# Substitutions in a minibinder designed against RadC

The target is the bacterial DNA repair protein RadC.

Target sequence: MQLEKIIEITRIKQEIKEVEETYKDILPERIKGSTDALDFAQALIGDDDREVFLVMCLNIKNEITVVHRCHIGALGASIVHPREVFKSAIMSNAHSIIVAHNHPSGNCQHSPEDVKVSERLIKVGEILNIEVLDSLIVSHQDAVSLKELRVI

Starting binder sequence: SKRVRVVVRLARRLHARLIRTIEYGGGSREALEEIRYVRRKLRRTLARLRELDIDAWRRFMEAAQ

Structure prediction before any mutation:
Amino acid sequence: MQLEKIIEITRIKQEIKEVEETYKDILPERIKGSTDALDFAQALIGDDDREVFLVMCLNIKNEITVVHRCHIGALGASIVHPREVFKSAIMSNAHSIIVAHNHPSGNCQHSPEDVKVSERLIKVGEILNIEVLDSLIVSHQDAVSLKELRVI
Amino acid sequence: SKRVRVVVRLARRLHARLIRTIEYGGGSREALEEIRYVRRKLRRTLARLRELDIDAWRRFMEAAQ
């Protein structure tokens, strides 16, 4: 019997691309507190007309080194998969992450599902030793931190 | 443009944050450090806005008075 196909992974290479100009315009020097992350996330995705899930990867100095847009779905009823969320964090050797998503409606009130997703990601981060520092909800008019609200 | 919109949103948030800290910070050391930090970020953001769209910059500066 002969194997038809095999995948051998001989090298994983990270390629650094030029940072998009929009990020350069609004990227903070580092995250010193939740408002820095809220300001950045709202500016970036707050007025998107569909739900976007954002992963901000941080180094040990709390500098954002990777911004990863995960697609949640056209109507916001998608399941957030931890392997997609942590893919960029693992590949970039992130020390920690902050996650955010927008509510196209403008209402930043969290749902039970928002809390469940955040709690699941926190548990996965504990296993991976990549801490989830916060989960943010942003819109065109408001921004909230689930950690500050003590919901997580 | 997208770049201009994003920068204007950030500037508005920083300006609002600055005003709140001045009005409600009580002059504490923490409030003064926050004012310095936010003012520095706001100046950088407004310089970027001026480079991108001087008319949007003017509108922002007039509204902020």

All structures and binding effects described here are model predictions, and experiments might show otherwise.

## Helix 1: the middle and the N-terminal turns

The first mutant carries L10K. In the starting binder, L10 lies in helix 1 and rests against target I26 and D39. We would call L10K a predicted loss for binding, and the starting binder remains the parent sequence. The mutant cannot be placed reliably on RadC. Lysine could in principle pair with target D39, but the cost of putting a charge beside nonpolar I26 may outweigh that attraction.

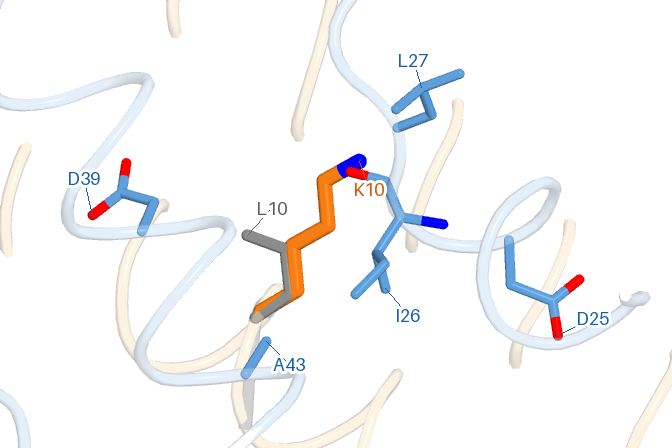
L10K laid onto the parent pose near target I26 and D39, with the old side chain in gray, the new one in orange and target residues in blue. These views use one predicted model apiece and draw its polar contacts as dashes; the description keeps to bonds found in a majority of the models.

V6Y replaces a helix 1 valine that contacts target T22, I26 and A43. Computed binding is essentially unaltered, and the substitution is not kept. The tyrosine still meets target T22 and I26, trades A43 for L44 and hydrogen bonds to R69. Elsewhere, binder K41 gains a salt bridge to target D39, while binder R17 loses one to target D36. These and other shifts appear to cancel.

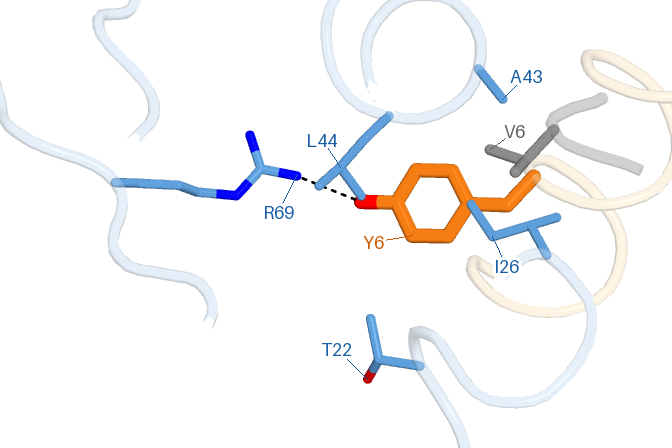
V6Y with target T22, I26, A43, L44 and R69.

K2H changes a lysine at the start of helix 1 that sits close to another positive residue, target R69. Predicted binding stays level, so the parent sequence keeps K2. The histidine only grazes target T22, and binder R9 gains a hydrogen bond to the backbone of target Q42. The like-charge pairing probably costs little, since removing it brings no clear benefit.

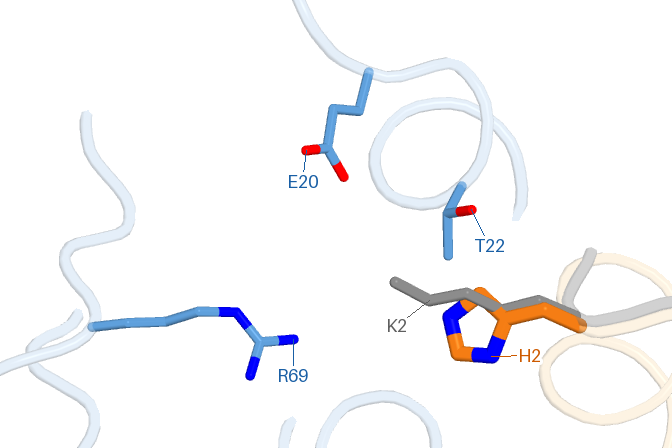
K2H with target E20, T22 and R69.

## The acidic surface around target D25 and D39

R48M replaces a helix 2 arginine that lies against target D25 and forms a salt bridge with it. We count this mutant as a predicted loss and retain R48. No dependable bound structure emerges. Methionine preserves a long, flexible side chain without the charge, which suggests that the ionic interaction matters here.

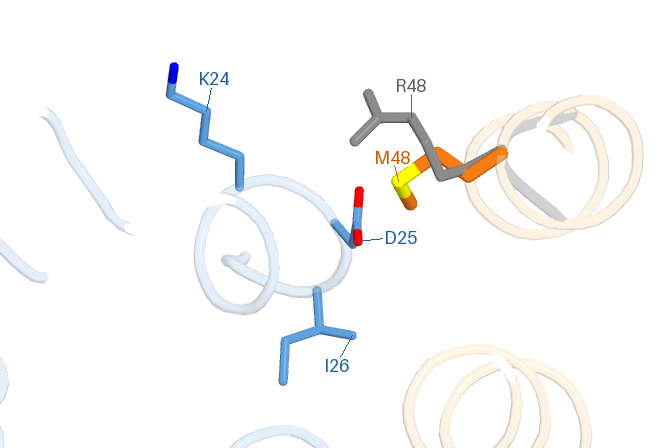
R48M superimposed on the parent pose, with target K24, D25 and I26.

R17L alters helix 1, where the arginine contacts and hydrogen bonds to target T35 and forms salt bridges with D36 and D39. The computed result is weaker binding, and the parent sequence stands. The mutant's placement is uncertain, but leucine can supply neither hydrogen bonds nor charge through its side chain, so it likely suits this acidic patch poorly.

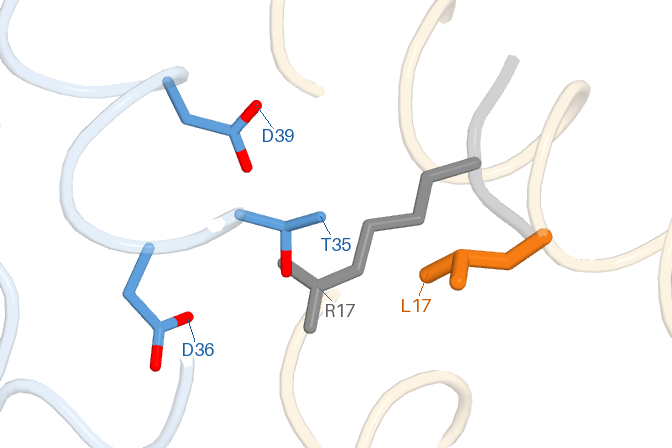
R17L superimposed on the parent pose, with target T35, D36 and D39.

L52K introduces a positive charge in helix 2, at a leucine that makes only glancing contact with target D25. Modelled binding drops, and L52 stays. With no reliable bound arrangement, the contacts do not explain the result. One possibility is that the leucine supports the binder's own fold.

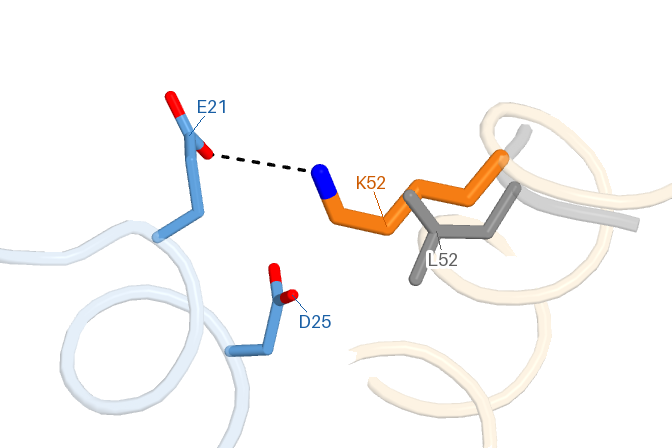
L52K with target E21 and D25.

## Helix 1 opposite target I26

L10R places a long, basic side chain where the binder's leucine meets target I26 and D39. We rate it a predicted setback for binding, and it is discarded. The model does not settle on a bound structure. As with lysine, the nearby target D39 seems insufficient to compensate for a charge in a partly nonpolar site.

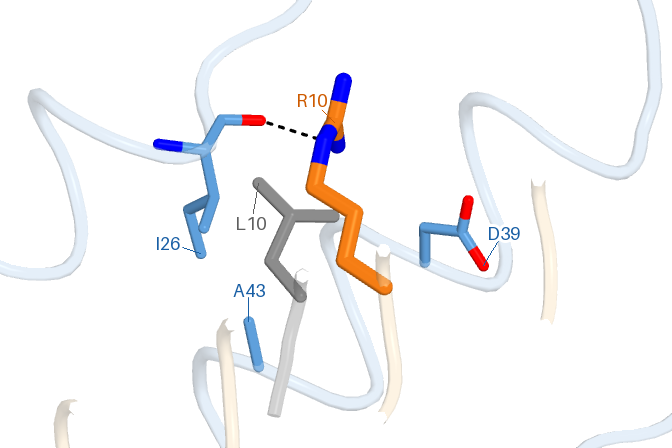
L10R with target I26, D39 and A43.

L10V keeps the same position hydrophobic but shortens the side chain that reaches target I26 and D39. Weaker binding is computed, leaving the parent sequence unchanged. This mutant also lacks a trustworthy placement. Hydrophobic character alone appears insufficient: valine may be too short to fill the space, and its β-branching is less favorable in a helix.

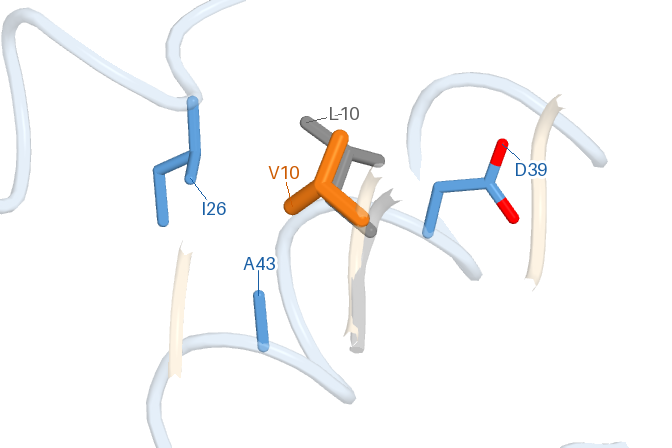
L10V with target I26, D39 and A43.

## The target segment from D25 to E29

R40G removes a helix 2 side chain that forms a salt bridge with E29, in a loop of the target. Predicted binding holds steady, and the substitution is not adopted. The glycine makes no persistent contact with RadC, and binder R44 also loses its bridge to target E29. These ion pairs seem to add little net stability, perhaps because water competes for them.

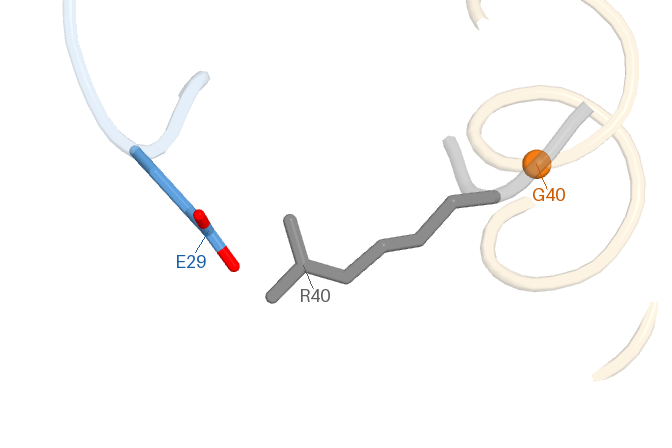
R40G with target E29.

L52I exchanges the helix 2 leucine that brushes target D25 for its isomer. We would call it neutral for predicted binding, and the parent sequence keeps leucine. Isoleucine makes the same marginal contact. Set beside L52K, this suggests that nonpolar character matters more here than exact shape.

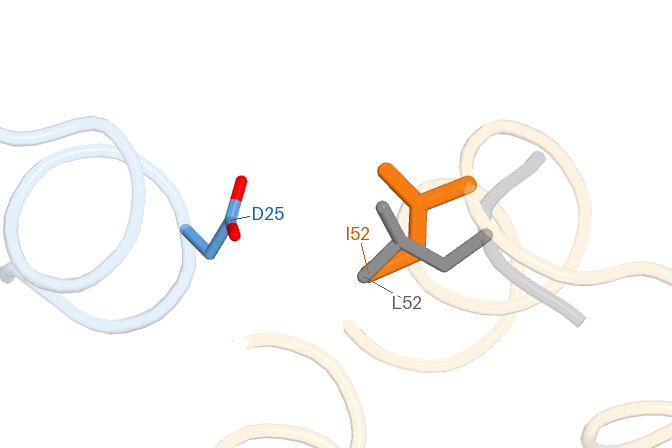
L52I with target D25.

V7I slightly enlarges a helix 1 side chain that rests on target D25. The computation gives about the same binding, so V7 is retained. The mutant's bound geometry is uncertain, and there are no reliable contacts to show how the extra carbon is accommodated.

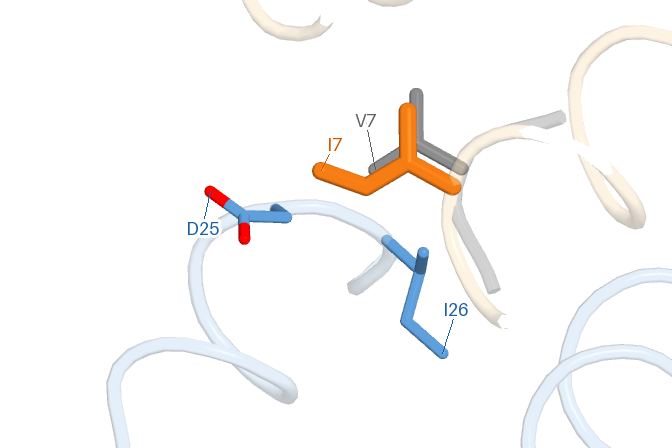
V7I with target D25 and I26.

R48D reverses the charge of the binder arginine that lies against target D25 and pairs with it. Expected binding falls, and the mutant is set aside. No convincing complex is obtained. Aspartate would plausibly repel target D25, and together with R48M the result points to a need for positive charge at this position.

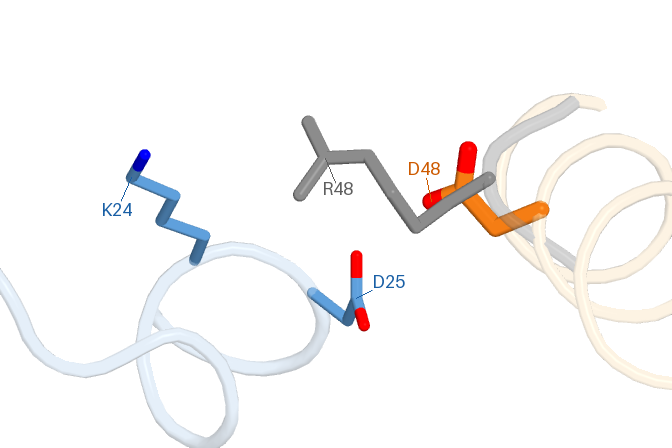
R48D with target K24 and D25.

R40H puts a shorter, mostly neutral side chain in place of the binder arginine paired with target E29. We regard this as a predicted tie with the parent sequence, which is kept. The histidine only skims target E29. As with glycine, the result implies that this salt bridge is dispensable.

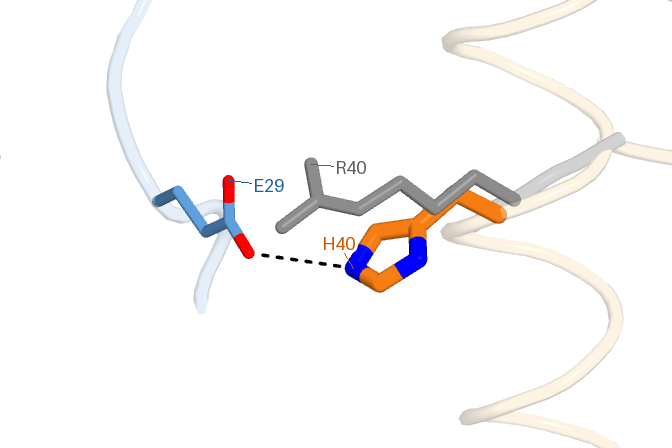
R40H with target E29.

## Helix 1 along target D39 to A43

R13E reverses a charge in helix 1. The arginine lies across target D39 and Q42, forming a salt bridge with the former and a hydrogen bond with the latter. Modelled binding declines, and R13 is retained. The mutant has no well-defined position on RadC. A glutamate facing target D39 likely turns attraction into repulsion.

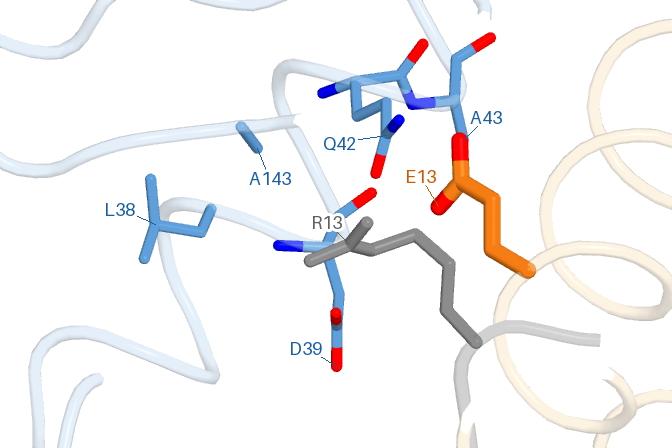
R13E with target L38, D39, Q42, A43 and A143.

L10Y puts an aromatic ring bearing a hydroxyl where the binder's leucine contacts target I26 and D39. We would call it a large predicted gain for binding, and this mutant becomes the parent sequence. The tyrosine preserves both contacts, extends to target A43 and hydrogen bonds to the backbone of target I26.

Helix 2 also engages the target loop differently. Binder Y37 now lies against target E29 and hydrogen bonds to its backbone, and binder K41 bonds to the backbone of target L27. In exchange, binder Y37 leaves target K32, and binder R13 and R17 lose their hydrogen bonds to target Q42 and T35, respectively. Tyrosine probably fits because it offers more bulk than leucine or valine and adds a polar anchor without the charge of lysine or arginine.

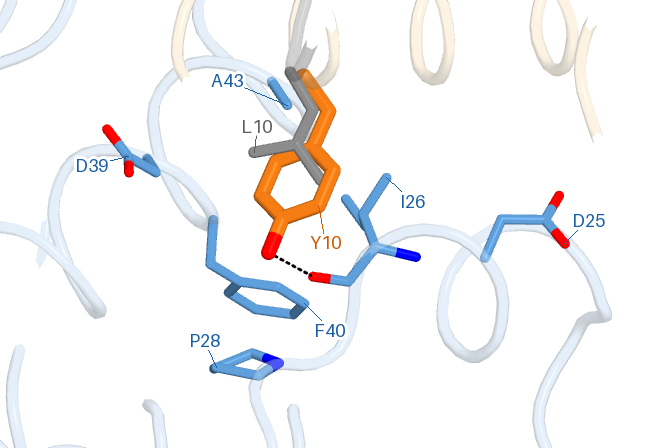
L10Y with target D25, I26, P28, D39, F40 and A43.

## Helix 2 opposite target E29 and D25

R44A, made in the parent sequence carrying Y10, truncates a helix 2 arginine that forms a salt bridge with target E29. Tighter binding is computed, and the substitution is carried forward. The alanine has no lasting contact with RadC, so direct contacts do not account for the gain. Alanine may stabilize the helix or ease repulsion among the binder's nearby R40, K41 and R48.

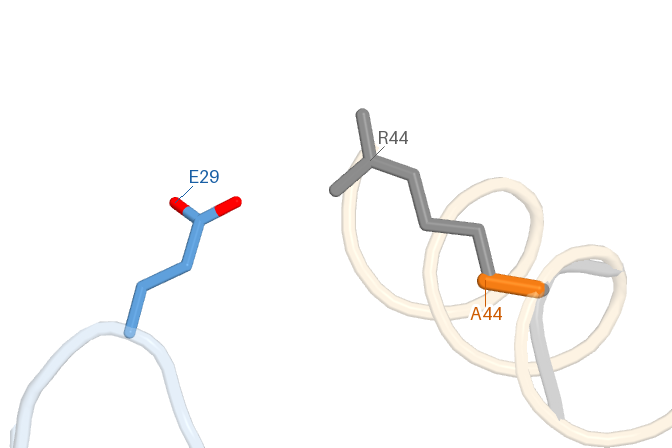
R44A with target E29.

L52K is now tested in the L10Y/R44A parent sequence, where the leucine still only brushes target D25. Predicted binding drops sharply, and L52 is kept. The lysine does form a salt bridge with target D25, but binder R3 loses its own bridge to that residue, along with its packing against target E21 and T22. The new ion pair may therefore displace more valuable contacts at the start of helix 1. Losing a nonpolar side chain could also unsettle the fold, consistent with the tolerance of isoleucine.

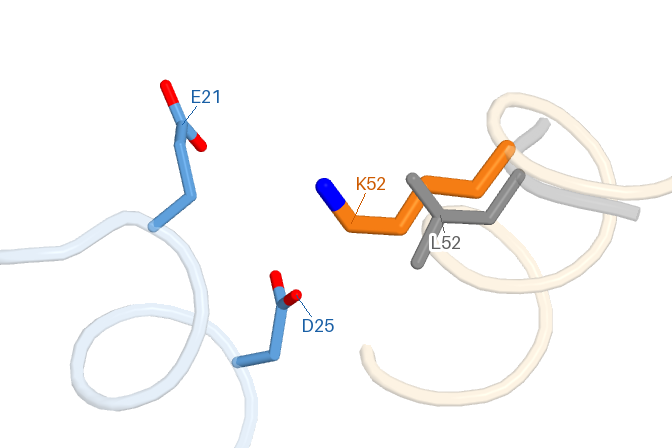
L52K with target E21 and D25.

## The N-terminal turns of helix 1 near target T22

R3H replaces the helix 1 arginine that lies against target E21 and T22 and forms salt bridges with E21 and D25. We count it as a predicted gain for binding, and it joins the parent sequence. Histidine maintains the packing and hydrogen bonds to target D25, while binder R48 acquires a salt bridge to target E21. The compact ring may preserve the useful contacts while freeing that glutamate to pair with helix 2.

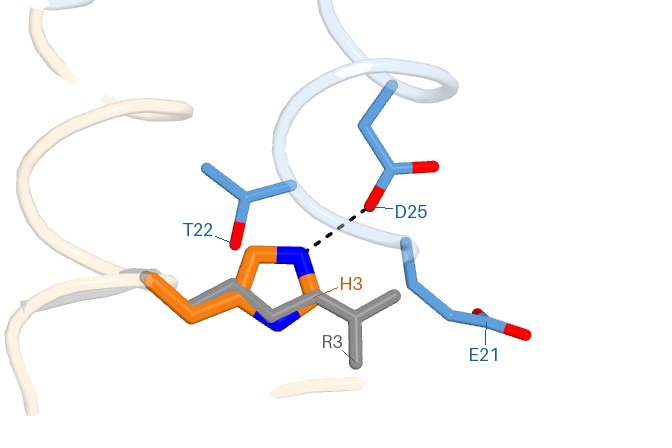
R3H with target E21, T22 and D25.

V6L, made in the R3H/L10Y/R44A parent sequence, lengthens the side chain nestled among target T22, I26 and A43. Computed binding is weaker, so V6 stays. Leucine keeps target T22 and reaches L44 but gives up I26 and A43. Size alone is an unlikely cause, because tyrosine is tolerated in the starting binder. Tyrosine, however, retains target I26 and adds a hydrogen bond, whereas leucine does neither.

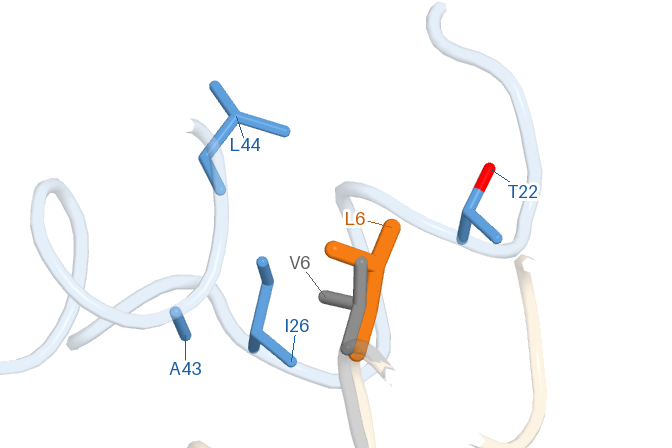
V6L with target T22, I26, A43 and L44.

## The interface as a whole

The best design overall is R3H/L10Y/R44A. It is predicted to bind far better than the starting binder, and its interface is modelled with confidence.

Final binder sequence: SKHVRVVVRYARRLHARLIRTIEYGGGSREALEEIRYVRRKLRATLARLRELDIDAWRRFMEAAQ

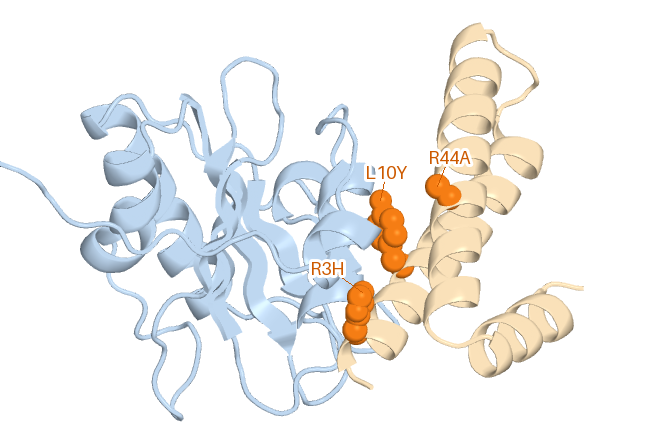
The final complex, with RadC in pale blue, the binder in pale orange and the side chains changed by R3H/L10Y/R44A as orange spheres.

The predictions favor a binder that covers target I26 and A43 with uncharged side chains and meets the surrounding acidic residues with well-placed arginines. Binder position 10 gives the largest gain, through a tyrosine that both fills the site and bonds to the target backbone. Nearby, valine suits position 6, and histidine is preferred to arginine at position 3. Binder R13 and R17 serve the patch around target D36 and D39, and binder R48 serves target E21 and D25. Binder R9, Y37 and K41 add hydrogen bonds to the target backbone, although no mutant tests them directly.

Not every salt bridge is worth having. The pairing of binder R40 with target E29 appears optional, alanine is favored over arginine at position 44, and position 52 is best left as leucine or isoleucine. The predictions disfavor a positive charge or a shorter side chain at binder position 10, leucine at 6, lysine at 52, acidic residues at 13 or 48, and nonpolar replacements for the arginines at 17 and 48.